Client: The target is the UPF0122 protein BRLA_c033370 from Brevibacillus, or possibly one domain of it: MLEKTNQVNLLFDFYASLLKGKQREYLELYYLDDLSLSEIAEMHEVSRQAVYDHIKRAEKQLYEYDEKLKLTAKYEQRQEVVRMMINLVEATGGDDTREELLILLRQLSEMD

The starting binder is an antibody Fv: VH: QVQLQESGPGLVKPSQTLSLTCSFSGFPFDDYRIRIGWIRQPSGKGLEWLAYISFQDTIYYNPSLKSRLTISKDTSKNQVSLKITSVTAADTAVYFCARATNGGFDYWGQGTLVTVSS VL: DIQMTQSTSSLSASVGDRVTITCRASQRIYFNLAWYQQKPGKAVKLLIYYALLLESGVPSRFSGSGSGTDYTLTISSLQQEDFATYFCQQNYDDTPTFGQGTKLEIK

In silico complex, binder last:
Amino acid sequence: MLEKTNQVNLLFDFYASLLKGKQREYLELYYLDDLSLSEIAEMHEVSRQAVYDHIKRAEKQLYEYDEKLKLTAKYEQRQEVVRMMINLVEATGGDDTREELLILLRQLSEMD
Amino acid sequence: QVQLQESGPGLVKPSQTLSLTCSFSGFPFDDYRIRIGWIRQPSGKGLEWLAYISFQDTIYYNPSLKSRLTISKDTSKNQVSLKITSVTAADTAVYFCARATNGGFDYWGQGTLVTVSS
Amino acid sequence: DIQMTQSTSSLSASVGDRVTITCRASQRIYFNLAWYQQKPGKAVKLLIYYALLLESGVPSRFSGSGSGTDYTLTISSLQQEDFATYFCQQNYDDTPTFGQGTKLEIK
Repeated sequence: MLEKTNQVNLLFDFYASLLKGKQREYLELYYLDDLSLSEIAEMHEVSRQAVYDHIKRAEKQLYEYDEKLKLTAKYEQRQEVVRMMINLVEATGGDDTREELLILLRQLSEMD
Repeated sequence: QVQLQESGPGLVKPSQTLSLTCSFSGFPFDDYRIRIGWIRQPSGKGLEWLAYISFQDTIYYNPSLKSRLTISKDTSKNQVSLKITSVTAADTAVYFCARATNGGFDYWGQGTLVTVSS
Repeated sequence: DIQMTQSTSSLSASVGDRVTITCRASQRIYFNLAWYQQKPGKAVKLLIYYALLLESGVPSRFSGSGSGTDYTLTISSLQQEDFATYFCQQNYDDTPTFGQGTKLEIK
């Protein structure tokens, strides 16, 4: 449950702009804003089942995008490599150049 | 603990269909990033990937064998199956089931030998 | 499809030696490379993923390096249990391919 929420949040960060309006809005309310299906249904004057169906279709769409584009995997691999570079630079003797490299690596890690 | 186990017929006659089953345990198959796949190894030779299938039923086949392969899953039984049609002696190999992530095949079964006898 | 070549089919070495095994891809694979160990009678074991990262439970004498098309597995001080066959494998696309294998034998 918690792992799924974190997974959907990461997918949302990459692909939300590709979702249609209601799909995006319902996912945002449910996963990011932590509203219940009933609360979302009341806000939009639709059934709980309609909200649930929209959320499930949106989740499936996010999974399909990521299976093709693989941005979550590429992001995770990039973060692992940056972490290794930071560790290597921290272990290397040096001074101003080392500190400049560390600043740049941390900036690269944070660019998403 | 993650475990995968292959079962198969041992011996298959030429031109028949080879059917293999992978039974797995120790992890939930509910993450779209995980795939279950098949790799084979003829005696004294290298590894050849055959197919994998994701939780979302996304399927990938080795292009050179695609016309002969069918992969499927039965989530209720934690099983993934592979069929290879029209087998020949070239299909004699040890067949492995393995779990794939974006980093590679992180858990493998022990393998099952299938011999195609003429 | 992407061809993976291990130019050395077998190596002989002694316990304590530093051993390198090389793997070349037919195109750039951007660190999408794994290394595997296969011993007779045992399940195949993942050693290195994403070219550089050590799988959990794998001894630290194993390391991966390389970039572009050229990748290397290194064993810094060979142990008796390291005599096995080693395969590289690309996972850059959705159709993974393996190198032919390099058998590491006791001298």

Where does it sit?

Consultant: On a mostly helical surface that includes Gln7, Leu11, Tyr63 and Met84, along with the acidic Glu67, Glu76 and Glu80. Every structure and binding effect here is computed, not measured. Binder residues carry H: or L: for the heavy or light chain, and target residues have no prefix. Numbering runs sequentially along each chain.

Client: What does H:Tyr32Ala do in the first round?

Consultant: It is computed to be unfavorable, so the start remains the running best. In CDR-H1, H:Tyr32 lies against Gln7, Leu11, Tyr63 and Asp66 and hydrogen-bonds to Asp66 and Thr72. With alanine, the model cannot place the binder reliably, which suggests that the large side chain is an anchor.

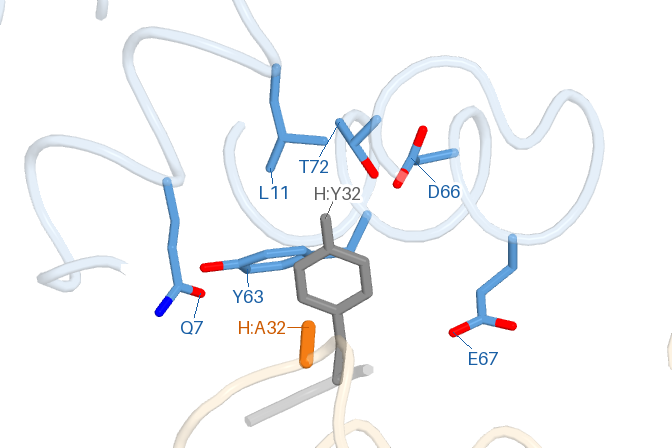
H:Tyr32Ala near Gln7, Leu11, Tyr63 and Asp66, with the old side chain gray, the new one orange and target residues blue. In every panel, a dashed line is a polar contact in that particular model; the discussion ignores those that don't recur across predictions.

Client: And H:Thr58Phe?

Consultant: It outperforms in silico and becomes the running best. This CDR-H2 position trades a hydrogen bond to Glu67 for packing against Tyr63, Glu64 and Glu67. Elsewhere, Glu67 gains a salt bridge from H:Arg35 and a hydrogen bond from H:Tyr60, and H:Asn102 bonds to Glu76, although H:Tyr32 loses Asp66. The ring plausibly covers more surface while its neighbors satisfy the carboxylate.

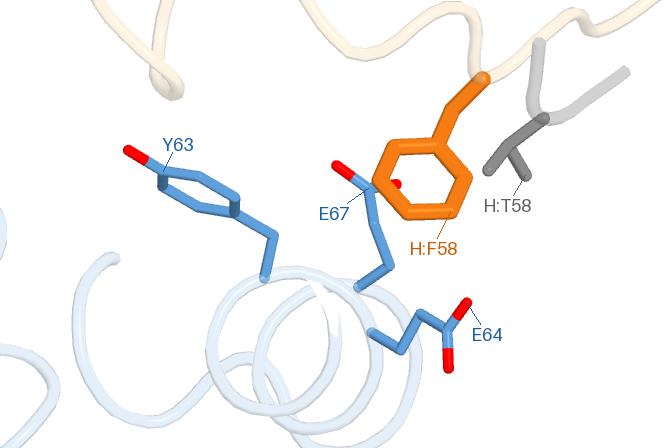
H:Thr58Phe beside Tyr63, Glu64 and Glu67.

Client: What about H:Arg35Lys with H:Tyr60Lys?

Consultant: The pair is predicted to be harmful and is dropped. H:Lys35 keeps the Glu67 salt bridge and avoids arginine's closeness to the positive Lys70, but H:Lys60 has no lasting contact to replace tyrosine's bond to Glu67. The binder shifts, restoring the contacts of H:Tyr32 with Asp66 and breaking the bond from H:Asn102 to Glu76. Neither substitution can be blamed alone.

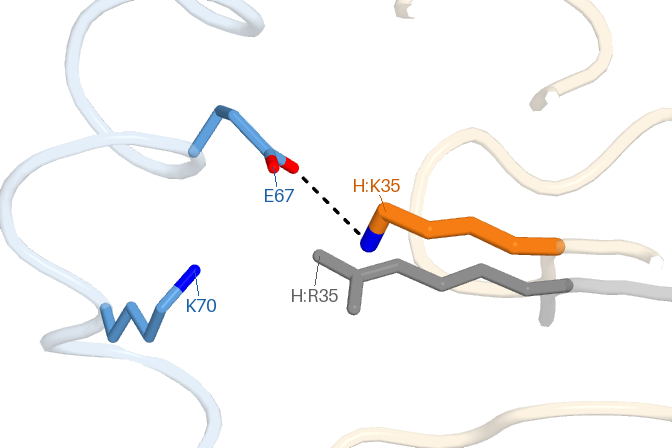
H:Arg35Lys with Glu67 and Lys70.

Client: How do H:Asp31Ser and H:Tyr60Glu fare together?

Consultant: That variant is far less likely to bind, by the model, and is set aside. In the running best, H:Asp31 only brushes Met1, Leu2 and Gln7, while H:Tyr60 bonds to Glu67. The variant has no dependable placement, so repulsion between H:Glu60 and Glu67 is only a possible explanation.

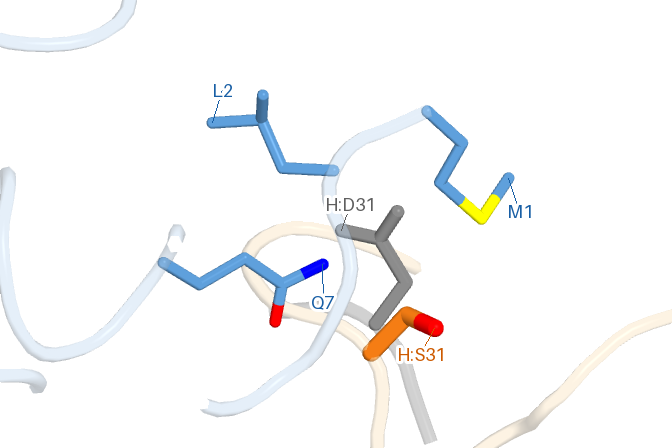
H:Asp31Ser near Met1, Leu2 and Gln7.

Client: What happens with H:Tyr32Phe?

Consultant: It is computed to be favorable and is carried forward. Phenylalanine keeps the backbone hydrogen bond to Gln7 and the same packing against Gln7, Leu11, Tyr63 and Thr72. The unchanged contacts do not explain the gain, though this partly nonpolar patch may prefer a ring with no hydroxyl to strip of water.

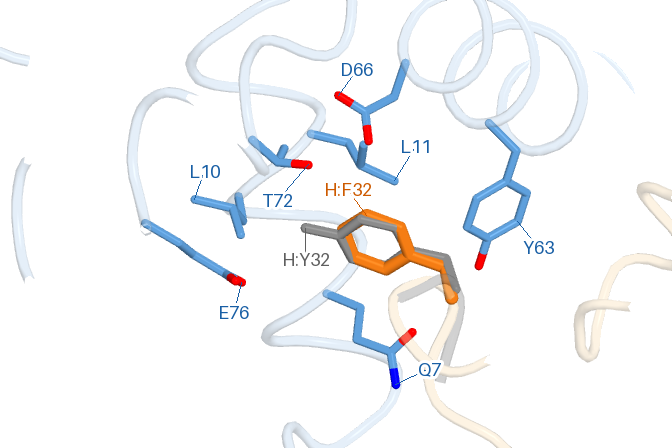
H:Tyr32Phe among Gln7, Leu11, Tyr63 and Thr72.

Client: And L:Phe31Leu with L:Leu53Ile?

Consultant: The pair is superior by the score, giving a new running best. Either residue at L:31 just grazes Gln77, and L:Ile53 rests on Glu80 and Met84 as leucine does. Nearby in CDR-L2, L:Tyr50 gains packing on Glu80 and L:Leu52 on Met84. The loop may settle more closely against the helix, but the credit cannot be divided between the substitutions.

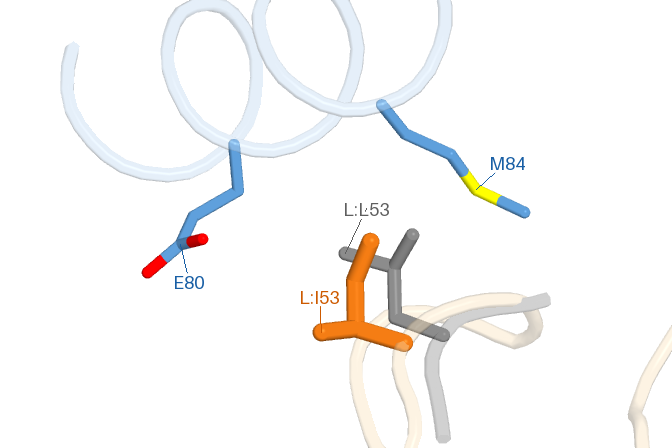
L:Leu53Ile beside Glu80 and Met84.

Client: What does L:Tyr30Pro do?

Consultant: It is predicted to be harmless, with no real gain, so the running best keeps tyrosine. Both residues hydrogen-bond to Gln77 through the backbone, which may be why the side chain matters little.

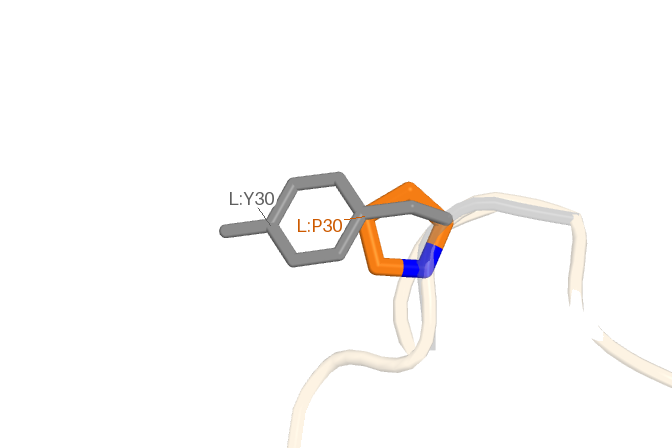
L:Tyr30Pro, with no target residue near enough to draw.

Client: How about L:Tyr50Phe with L:Ile53Asn?

Consultant: This round underperforms in silico and is not kept. L:Phe50 still lies along Glu76, Gln77 and Glu80 but lacks the hydroxyl that bonds to Glu76. The polar L:Asn53 only skims Glu80, Arg83 and Met84, giving up isoleucine's packing. Either loss could account for the result.

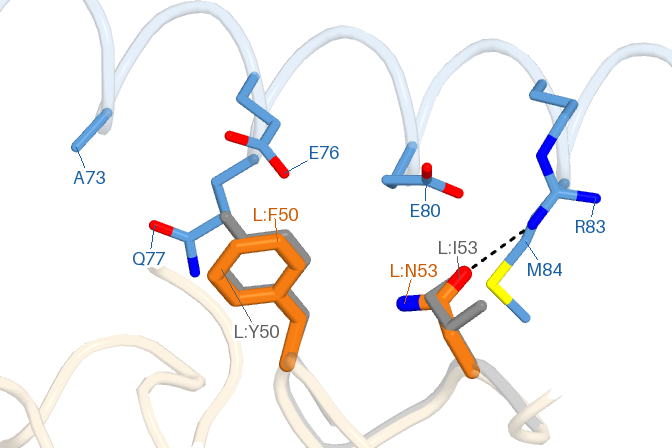
L:Tyr50Phe and L:Ile53Asn near Glu76, Gln77, Glu80 and Met84.

Client: And H:Tyr60Asn with H:Asn102His?

Consultant: The combination is inferior by the score, and the running best stands. In CDR-H3, histidine retains the Ala73 contact and Glu76 hydrogen bond while adding packing on Thr72 and Glu76. The shorter H:Asn60, however, hardly reaches Glu67. That lost bond may outweigh the extra packing, though the effects are not separated.

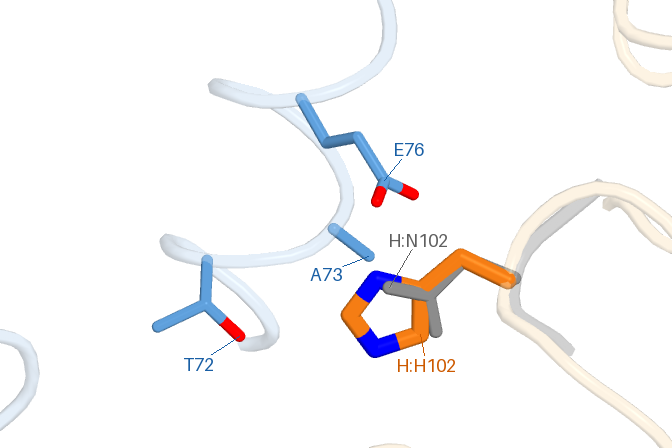
H:Asn102His with Thr72, Ala73 and Glu76.

Client: What if H:Tyr60Asn comes with H:Arg33Ser?

Consultant: That is computed to be strongly unfavorable and is discarded. H:Arg33 leans on Leu2 and forms a salt bridge with Glu76, whereas serine holds no stable contact. H:Asn60 again loses the Glu67 bond. The steeper decline than in the previous round suggests that the arginine matters.

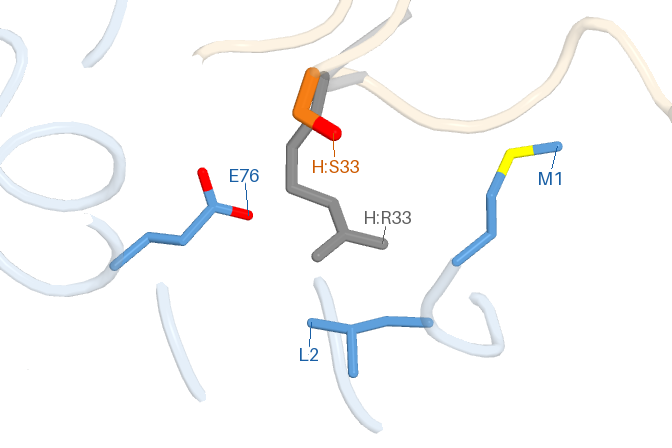
H:Arg33Ser near Met1, Leu2 and Glu76.

Client: What comes of L:Ile29Val?

Consultant: It performs about equally in silico and is not adopted. Neither residue steadily touches the target. Elsewhere, L:Arg28 gains a salt bridge to Glu110 and L:Leu31 meets Gln107 and Met111, while L:Leu52 leaves Met84. Added contacts need not mean a better prediction.

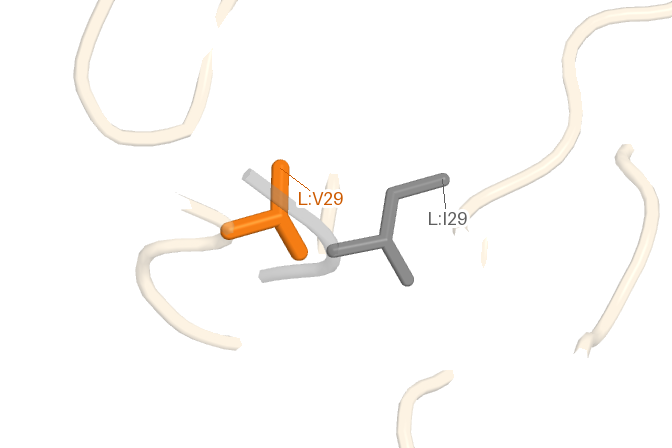
L:Ile29Val, with no target residue within drawing range.

Client: And H:Phe32Asp with H:Phe58Arg?

Consultant: Together they are predicted to be very harmful, so both phenylalanines stay. The rings flank Tyr63, with H:Phe32 also against Leu11 and H:Phe58 against Glu64 and Glu67. The variant yields no trustworthy arrangement. Charged groups probably replace that packing poorly, since they are costly to bury.

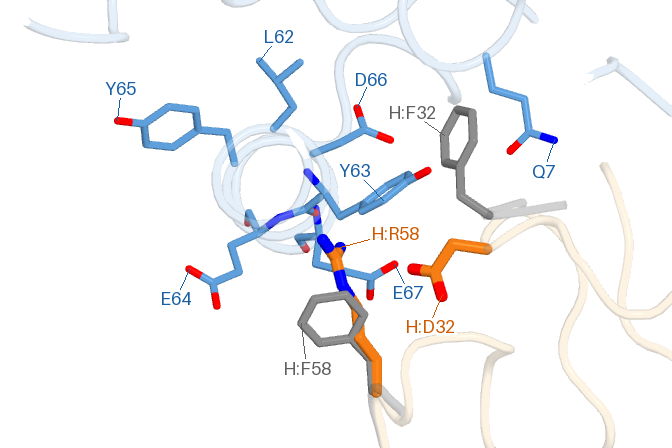
H:Phe32Asp and H:Phe58Arg laid onto the earlier design's pose, near Gln7, Tyr63, Glu64, Asp66 and Glu67.

Client: How does H:Gln56Phe do with L:Tyr50Thr?

Consultant: The variant is less likely to bind, by the model, and goes no further. H:Phe56 contacts Tyr63 just as glutamine does. L:Thr50 keeps only Gln77, losing the Glu76 bond and the packing on Glu76 and Glu80, and the backbone bond from L:Tyr30 to Gln77 also goes. The contacts point toward the smaller residue at L:50 without isolating it.

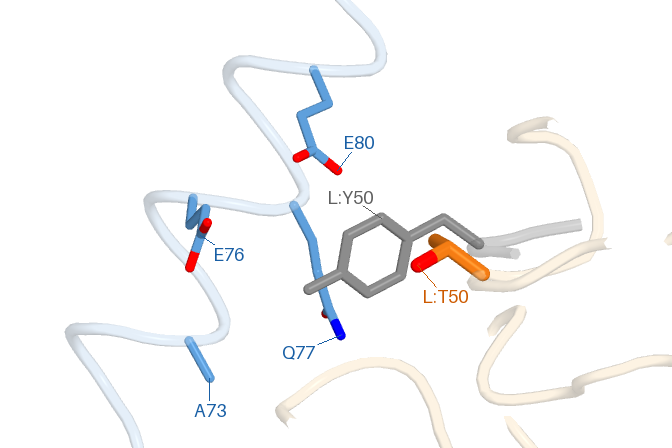
L:Tyr50Thr beside Ala73, Glu76, Gln77 and Glu80.

Client: What about H:Phe58Arg alone?

Consultant: It underperforms in silico, leaving the running best unchanged. Arginine lies against Glu67 and forms a salt bridge with it, but gives up Tyr63 and Glu64. H:Arg35 loses its own bridge to Glu67 and H:Phe27 loses Met1, although L:Leu52 gains Val81. The new charge pair seems merely to replace an existing one, at the cost of packing.

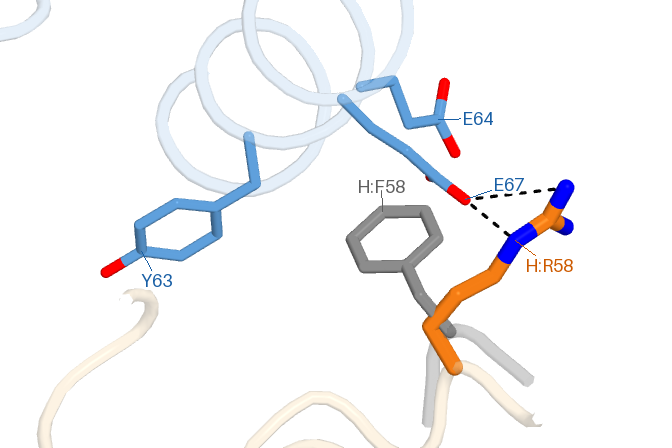
H:Phe58Arg with Tyr63, Glu64 and Glu67.

Client: And H:Pro28Met?

Consultant: It is computed to be roughly neutral, and proline stays. Both residues make only glancing contact with Met1, so this position appears peripheral.

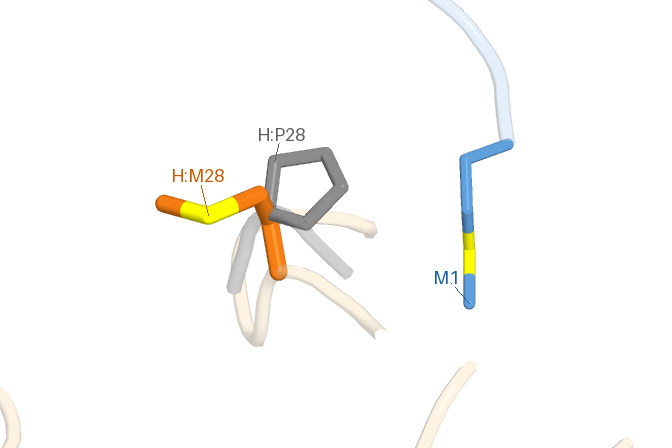
H:Pro28Met near Met1.

Client: What does H:Arg33Trp do?

Consultant: It is inferior by the score and is not retained. Tryptophan keeps Leu2, adds packing on Gln7, Leu10 and Thr72, and hydrogen-bonds to Thr72, but the Glu76 salt bridge disappears. H:Phe27 and H:Asp31 also lose Met1, and H:Asp31 swaps its bond to the Leu2 backbone for one to Gln7. Bulk apparently cannot make up for the lost charge pair and the disturbed neighbors.

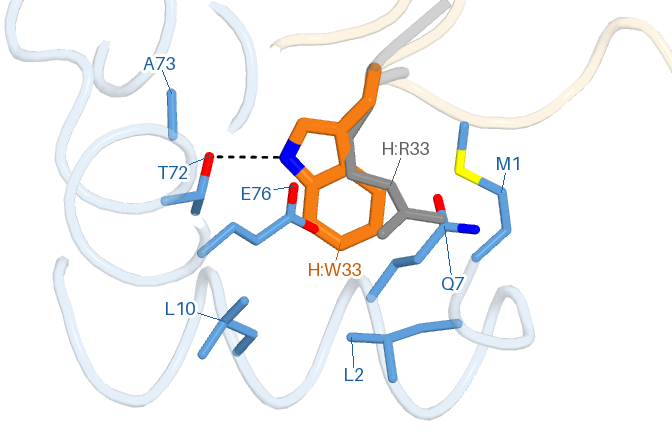
H:Arg33Trp among Leu2, Gln7, Leu10, Thr72 and Glu76.

Client: How about H:Phe27Tyr with H:Phe58Leu?

Consultant: The pair is predicted to be harmful and is left out. H:Tyr27 still rests on Met1, but H:Leu58 reaches only Glu67, losing Tyr63 and Glu64. The H:Arg35 bridge to Glu67 and the H:Asp31 bond to the Leu2 backbone also vanish. The resemblance to H:Phe58Arg suggests that the ring matters, though H:Tyr27 may contribute.

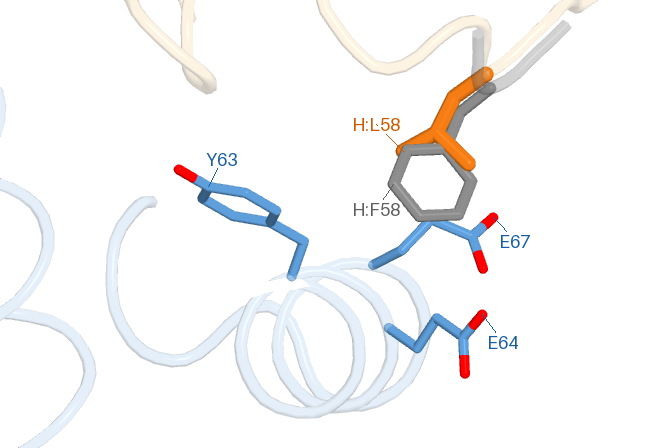
H:Phe58Leu beside Tyr63, Glu64 and Glu67.

Client: Which design ranks highest overall?

Consultant: The one carrying H:Tyr32Phe, H:Thr58Phe, L:Phe31Leu and L:Leu53Ile. By the model, it is far more likely to bind than the start, with moderate confidence in the predicted interface. Its sequence is: VH: QVQLQESGPGLVKPSQTLSLTCSFSGFPFDDFRIRIGWIRQPSGKGLEWLAYISFQDFIYYNPSLKSRLTISKDTSKNQVSLKITSVTAADTAVYFCARATNGGFDYWGQGTLVTVSS VL: DIQMTQSTSSLSASVGDRVTITCRASQRIYLNLAWYQQKPGKAVKLLIYYALILESGVPSRFSGSGSGTDYTLTISSLQQEDFATYFCQQNYDDTPTFGQGTKLEIK

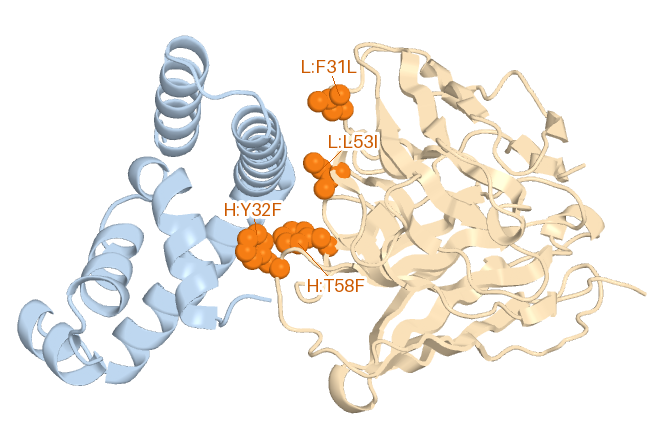
The whole final complex, with the target pale blue, the binder pale orange and side chains that differ from the start as orange spheres.

Client: So what does this target want from a binder?

Consultant: The predictions favor aromatic rings around Tyr63, with phenylalanine at both H:32 and H:58. They also favor keeping partners for the target's carboxylates: H:Arg35 and H:Tyr60 for Glu67, and H:Arg33, H:Asn102 and L:Tyr50 for Glu76. Near Met84, they lean toward aliphatic packing such as that of L:Ile53. Single substitutions support the choices at H:32, H:33 and H:58, while the others rest on paired changes and are less certain. H:28, L:29 and L:30 tolerate the replacements tried.

The predictions argue against shrinking H:32, putting charge in place of either ring, or trading the H:Arg33 salt bridge for bulk. Every variant that replaces H:Tyr60 or L:Tyr50 also ranks lower, so the predictions favor preserving those tyrosines and their hydrogen bonds to the glutamates.